Engineer: A phenylalanine on one of the target's helices sits in this site, ringed by nanobody side chains. The target is a DUF5659 domain-containing protein from a spirochete endosymbiont of Olavius algarvensis.

Its sequence is: MEPIQTDSIQEHSIRTSDFYEAAYYLSEGIPPEEITCRHLNKNIICDFYFDPRQIGSHQFNYHSSQAIVNLLAFRRSYAEVLTCANQAKREYRKGQKSASYGE

The starting nanobody is: QVQLQESGGGLVQAGGSLRLSCAASGHTDGITAMGWFRQAPGKEREFVGAIYLLFGRTSYADSVKDRFTISRDNAKNTVYLEMNNLKPEDTAVYYCAALERNPSSLRLNDSVVYWGQGTQVTVSS

Backbone model:
Amino acid sequence: MEPIQTDSIQEHSIRTSDFYEAAYYLSEGIPPEEITCRHLNKNIICDFYFDPRQIGSHQFNYHSSQAIVNLLAFRRSYAEVLTCANQAKREYRKGQKSASYGE
Amino acid sequence: QVQLQESGGGLVQAGGSLRLSCAASGHTDGITAMGWFRQAPGKEREFVGAIYLLFGRTSYADSVKDRFTISRDNAKNTVYLEMNNLKPEDTAVYYCAALERNPSSLRLNDSVVYWGQGTQVTVSS
């Protein structure tokens, strides 16, 4: 009998902070499941999470130099990735300000 | 480095079944996914399916969905491709691939793909 598992999206998903990788997946019709942010020194880094069940060959293609995209479709997807990242950073900063006040 | 060895290929009649194995050896701690690709003569390499190792999530090409199953043996760093209801169009060299992520790196493109040497599957009518 399998134990009861409570999985977060982050634990069972493909994670990347590479905006080109995320844009590649989005340009192929695969939207991120979740976007989270974290501090790295003075910078805020956004992680994009993707469902392995939807990703098909794309992660393998990207990391073996076999990803091929339509240039304009990719450009549009990259712009959307930046927009999503900026939204996620704003939400992350709001949480940081709230935690400081709650001190 | 990671080395991959496929086995289990061979000749099988249409409608038959075959099970391929891929054993990973070497520095395998960082492998996050393993998958199967195939290449028929004169054609480009084609995705068959993959398994993401942490929770066993799988993805398959539409052409093999419901006929092929990927599974793993955590104790042996081995993944399997069970192929059922084989058709002549499944004839190809089947390659195992492994994706390695460097968990201590924050750099872009810190993942690497390793390929096996391939095993021949021939489905006769």

Analyst: Every structure and outcome we discuss is a model's prediction, plausible but untested by experiment. Each round swaps binder residues in the template, the best design so far.

Engineer: The first swap is R to Y at position 57, in CDR2, where arginine lies against target H12, P52 and R53. What happens?

Analyst: It ranks higher and becomes the template. Tyrosine keeps those neighbors and hydrogen bonds to H12. Removing a positive charge beside R53 probably eases repulsion.

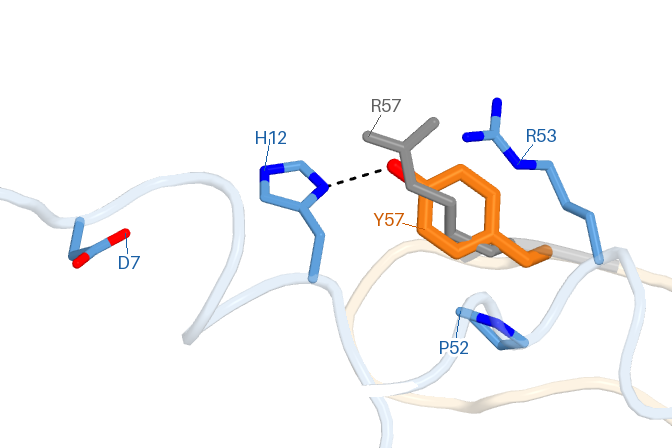
R to Y at position 57, with the old side chain gray, the new one orange, and target D7, H12, P52 and R53 blue. Throughout, dashed lines are the polar contacts of just the one model drawn; some don't hold up in repeat predictions, and the text doesn't count them.

Engineer: In CDR3, what about L to H at position 108 with S to W at position 111? The leucine grazes target D18, while the serine touches target H63 and makes a backbone hydrogen bond with it.

Analyst: Predicted binding is about the same, so the template stays. Histidine bonds to target S17, while tryptophan touches H63 without the backbone bond. Gain and loss may cancel.

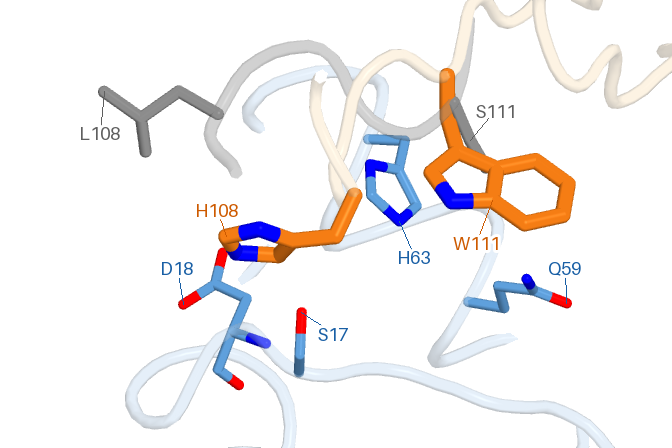
L to H at position 108 and S to W at position 111, with target S17, D18, Q59 and H63.

Engineer: Suppose L to H at position 108 comes with N to D at position 109, which has no steady contact?

Analyst: The ranking hardly moves, and neither is kept. Neither new side chain settles on the target, which may be why.

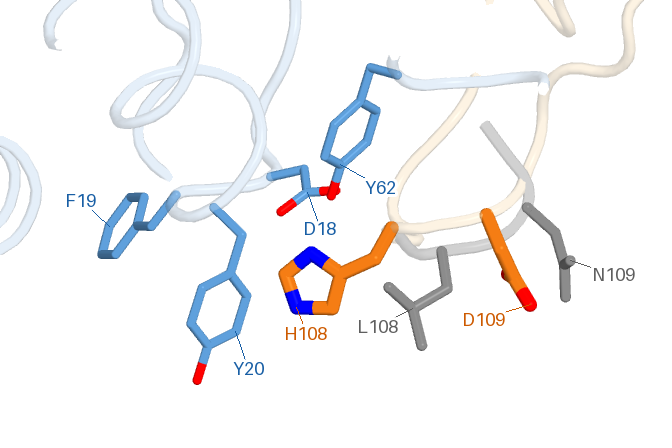
L to H at position 108 and N to D at position 109, with target D18, F19, Y20 and Y62.

Engineer: Now S to W at position 111 returns, with Y to D at position 57, replacing the tyrosine bonded to target H12.

Analyst: Predicted affinity increases, and both enter the template. Aspartate loses H12 but keeps target P52 and R53, tryptophan rests on target H63, and binder S59 regains contact with R53. A negative charge plausibly suits that arginine, though the round doesn't separate the swaps.

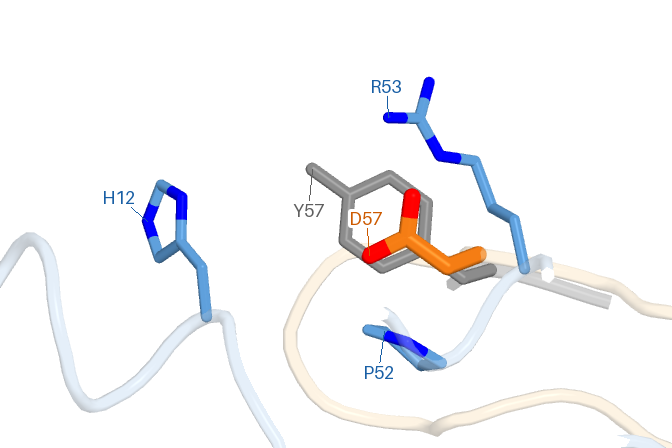
Y to D at position 57, with target H12, P52 and R53.

Engineer: Next come L to F at position 99 and L to V at position 108. Binder L99, in CDR3, sits against target Q59, F60 and H63, while L108 brushes target R38.

Analyst: The pair ranks far lower and is dropped. Phenylalanine loses Q59, valine meets target R15, and the binder shifts, its framework leaving target G56 and S57. The ring may be too bulky for that spot.

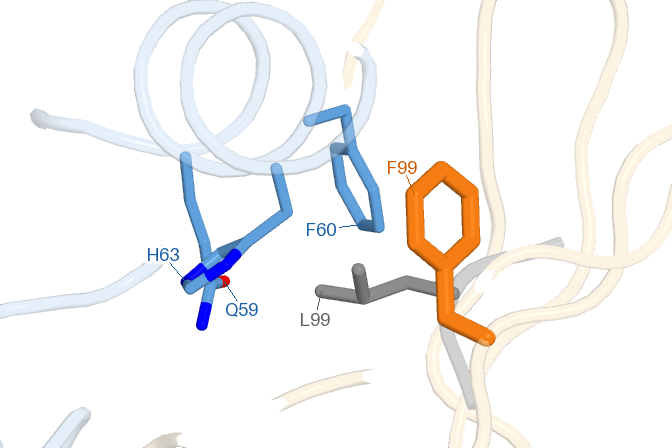
L to F at position 99, with target Q59, F60 and H63.

Engineer: And F to Y at position 55, a CDR2 residue resting on target H12?

Analyst: Predicted affinity is essentially unchanged, so phenylalanine stays. Tyrosine keeps H12 and hydrogen bonds to target E11, perhaps merely replacing a bond to water.

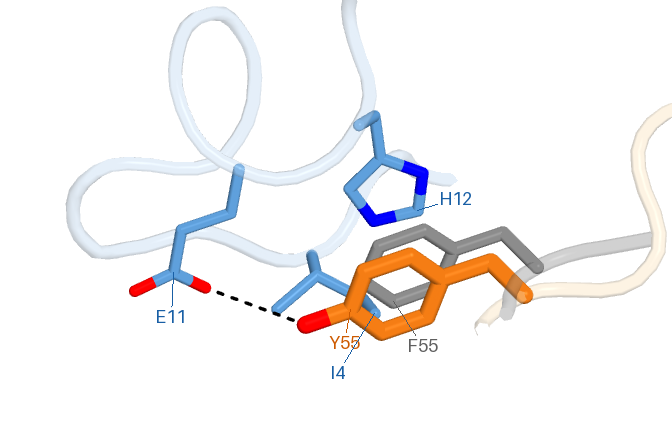
F to Y at position 55, with target I4, E11 and H12.

Engineer: What of V to Y at position 113? That CDR3 valine nestles against target F60, H63 and S64.

Analyst: It is heavily disfavored by the calculation, and valine remains. No reliable placement emerges for the binder, so crowding against the helix is only a guess.

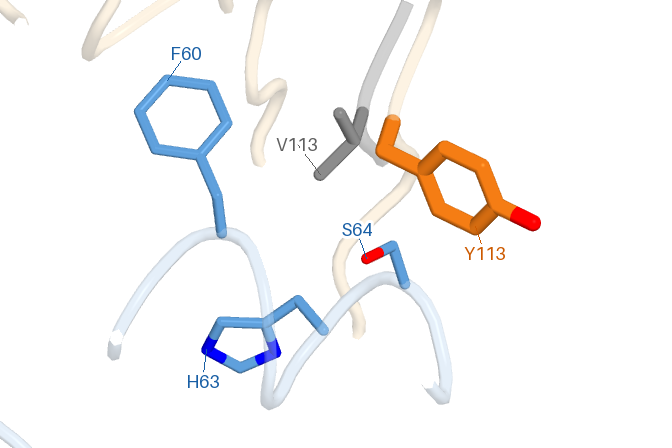
V to Y at position 113, with target F60, H63 and S64.

Engineer: Take L to E at position 54, in CDR2, with W to Y at position 111. The leucine skims target E11, and the tryptophan lies on target H63.

Analyst: This is expected to be a stronger binder, and both carry forward. Glutamate has no steady partner, tyrosine keeps H63, and binder N109 reaches target T16. Glutamate may suit an exposed spot, or the smaller ring may let CDR3 settle.

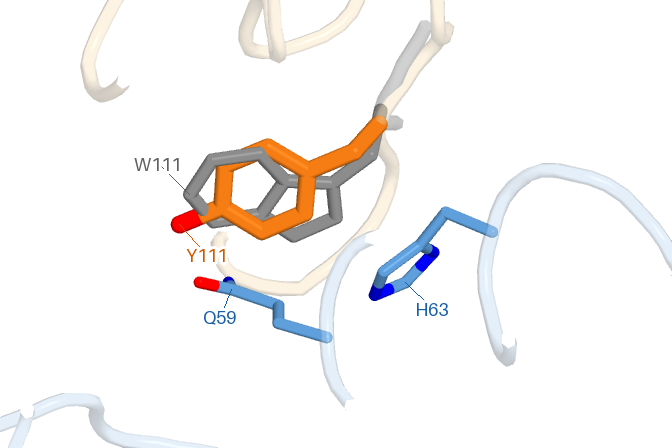
W to Y at position 111, with target Q59 and H63.

Engineer: How about S to I at position 59, where the CDR2 serine touches target R53?

Analyst: Predicted binding is weaker, so serine stays. Isoleucine keeps R53 and adds target Q54 and G56, so lost contact doesn't explain it. Perhaps a greasy group fits poorly beside polar backbone.

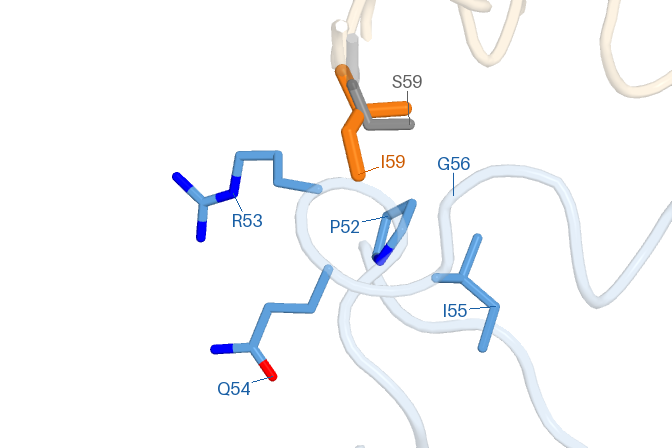
S to I at position 59, with target P52, R53, Q54, I55 and G56.

Engineer: Then F to V at position 55 with T to Q at position 58? The ring lies on target E11 and H12, and the threonine grazes target P52 and R53.

Analyst: That ranks lower and is set aside. Valine holds only H12, and glutamine just brushes R53. Losing the ring's broad surface could matter, but either swap may be responsible.

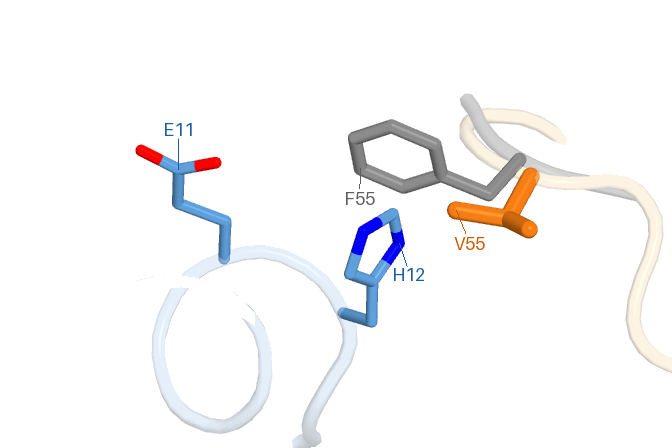
F to V at position 55, with target E11 and H12.

Engineer: What if F to D at position 55 replaces that ring, and S to N at position 59 replaces the serine on target R53?

Analyst: It ranks about level, leaving the template alone. Asparagine hydrogen bonds to the backbone of target P52 and G56, but the new aspartate touches only target H12, and binder D57 loses P52. These changes may offset each other.

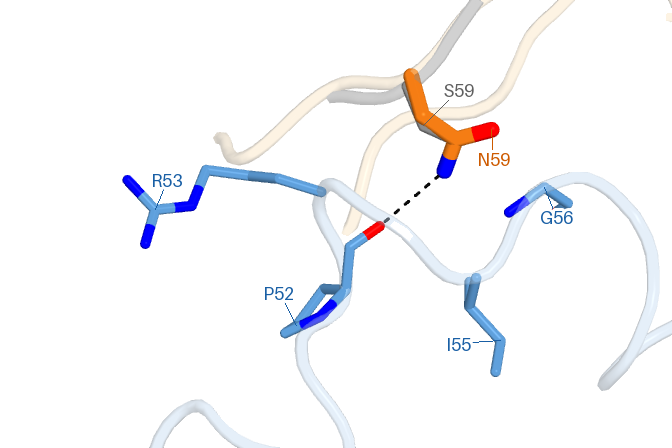
S to N at position 59, with target P52, R53, I55 and G56.

Engineer: Now S to N at position 59 comes with L to G at position 108, where leucine lightly touches target R15.

Analyst: The calculation favors this pair, which joins the template. Asparagine makes the same two bonds. The backbones of binder R107 and G108 bond to R15, and binder N109 trades target T16 for a bond to the backbone of S17. Flexible glycine may let the loop lie closer, with both swaps possibly contributing.

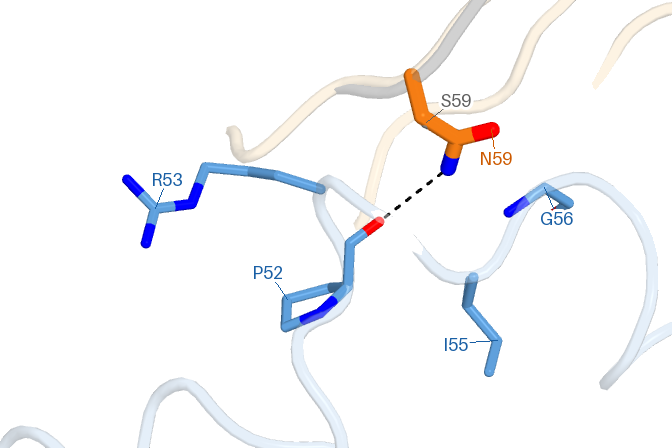
S to N at position 59, with target P52, R53, I55 and G56.

Engineer: What does L to Y at position 99 do, replacing the leucine on target Q59, F60 and H63?

Analyst: Predicted affinity decreases sharply, and leucine is retained. The model cannot place the binder with confidence. An aromatic ring probably doesn't fit there.

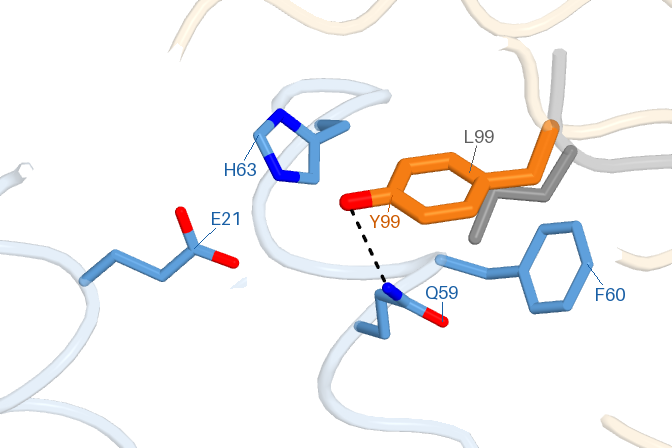
L to Y at position 99, with target E21, Q59, F60 and H63.

Engineer: And V to F at position 113, against target F60, H63 and S64?

Analyst: It is expected to be a weaker binder, so valine stays. The ring keeps those neighbors, but contacts elsewhere rearrange: binder R107 loses its bond to target R15, and binder R101 nears that like charge. The added bulk may nudge the binder aside.

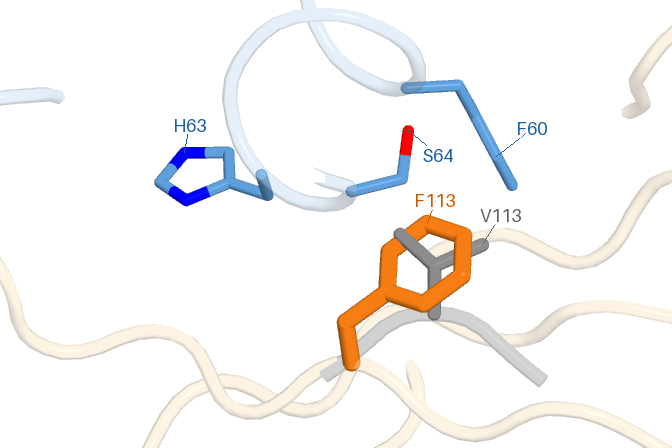
V to F at position 113, with target F60, H63 and S64.

Engineer: Consider A to I at position 33 with Y to G at position 52. The CDR1 alanine touches target F60. The CDR2 tyrosine lies on target I14, P52 and I55 and hydrogen bonds to Q59.

Analyst: Predicted binding is much weaker, and both are discarded. Isoleucine still meets F60, but glycine holds nothing, and binder V113 loses F60. Removing the ring likely leaves a hollow, though isoleucine could also crowd its neighbors.

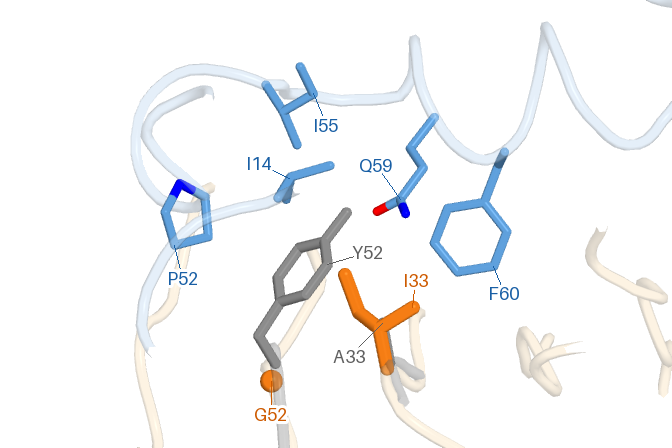
A to I at position 33 and Y to G at position 52, with target I14, P52, I55, Q59 and F60.

Engineer: What about changing only that tyrosine, Y to H at position 52?

Analyst: It ranks lower, so tyrosine stays. Histidine keeps target I14 and P52 but loses I55 and the Q59 bond, probably because it is too short.

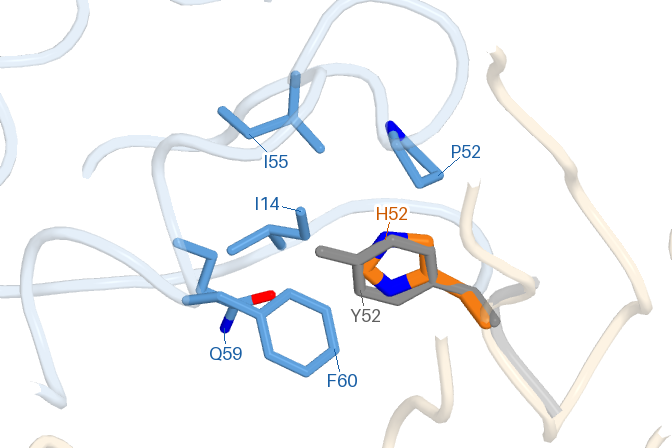
Y to H at position 52, with target I14, P52, I55, Q59 and F60.

Engineer: Next are L to R at position 99 and Y to N at position 111. Both old residues touch target H63, and the leucine also meets Q59 and F60.

Analyst: The pair is strongly disfavored by the calculation, and the template holds. There is no trustworthy bound arrangement to read. Burying a charge near F60 could be costly, as could removing the ring from H63.

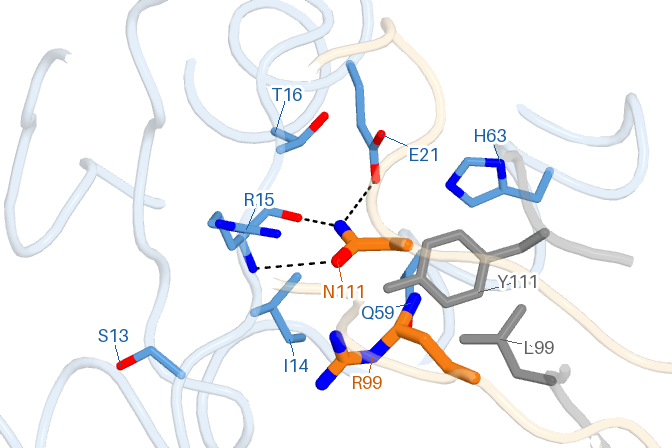
L to R at position 99 and Y to N at position 111, with target S13, I14, R15, T16, E21, Q59 and H63.

Engineer: And A to V at position 33, beside target F60, with Y to S at position 52, replacing the tyrosine bonded to target Q59?

Analyst: That ranks far lower, and neither is kept. Valine touches F60, serine finds no steady partner, and binder V113 again loses F60. Serine's hydroxyl presumably cannot stand in for a whole tyrosine, but valine's share is unknown.

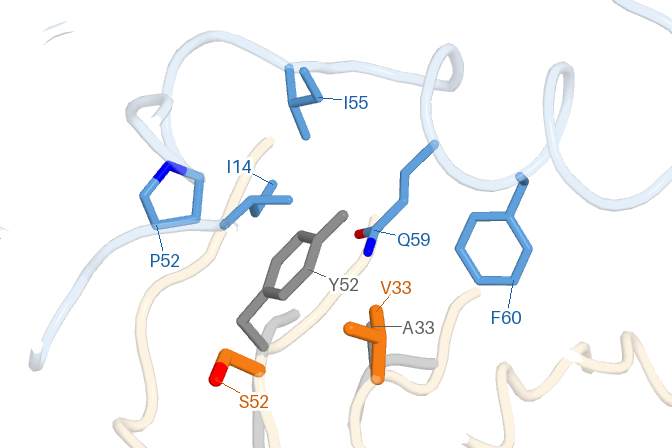
A to V at position 33 and Y to S at position 52, with target I14, P52, I55, Q59 and F60.

Engineer: Which design comes out best?

Analyst: The template carrying E54, D57, N59, G108 and Y111. It ranks far higher than the start, with a confidently predicted interface.

Its sequence is: QVQLQESGGGLVQAGGSLRLSCAASGHTDGITAMGWFRQAPGKEREFVGAIYLEFGDTNYADSVKDRFTISRDNAKNTVYLEMNNLKPEDTAVYYCAALERNPSSLRGNDYVVYWGQGTQVTVSS

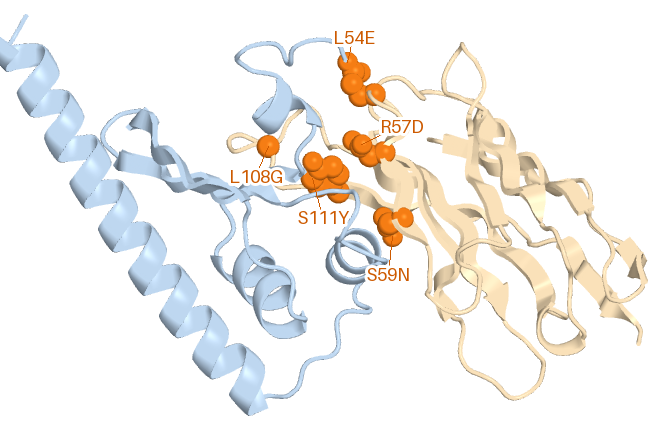
The final complex, target pale blue and binder pale orange, with side chains that differ from the start as orange spheres.

Engineer: So what does this target want from a binder?

Analyst: The predictions favor a snug nonpolar cradle for target F60, formed by binder A33, F37, A97, L99 and V113. They favor tyrosine at binder position 52, spanning a nonpolar patch and bonding to target Q59.

Around that core, they favor a binder combination introduced in pairs: D57 beside target R53, N59 bonding to target backbone, Y111 on target H63, and G108 in a loop that bonds to target R15. Position 55 accepts phenylalanine or tyrosine.

They argue against aromatic rings at 99 or 113, smaller residues at 52, arginine at 57, isoleucine at 59 and, less certainly, a charge at 99.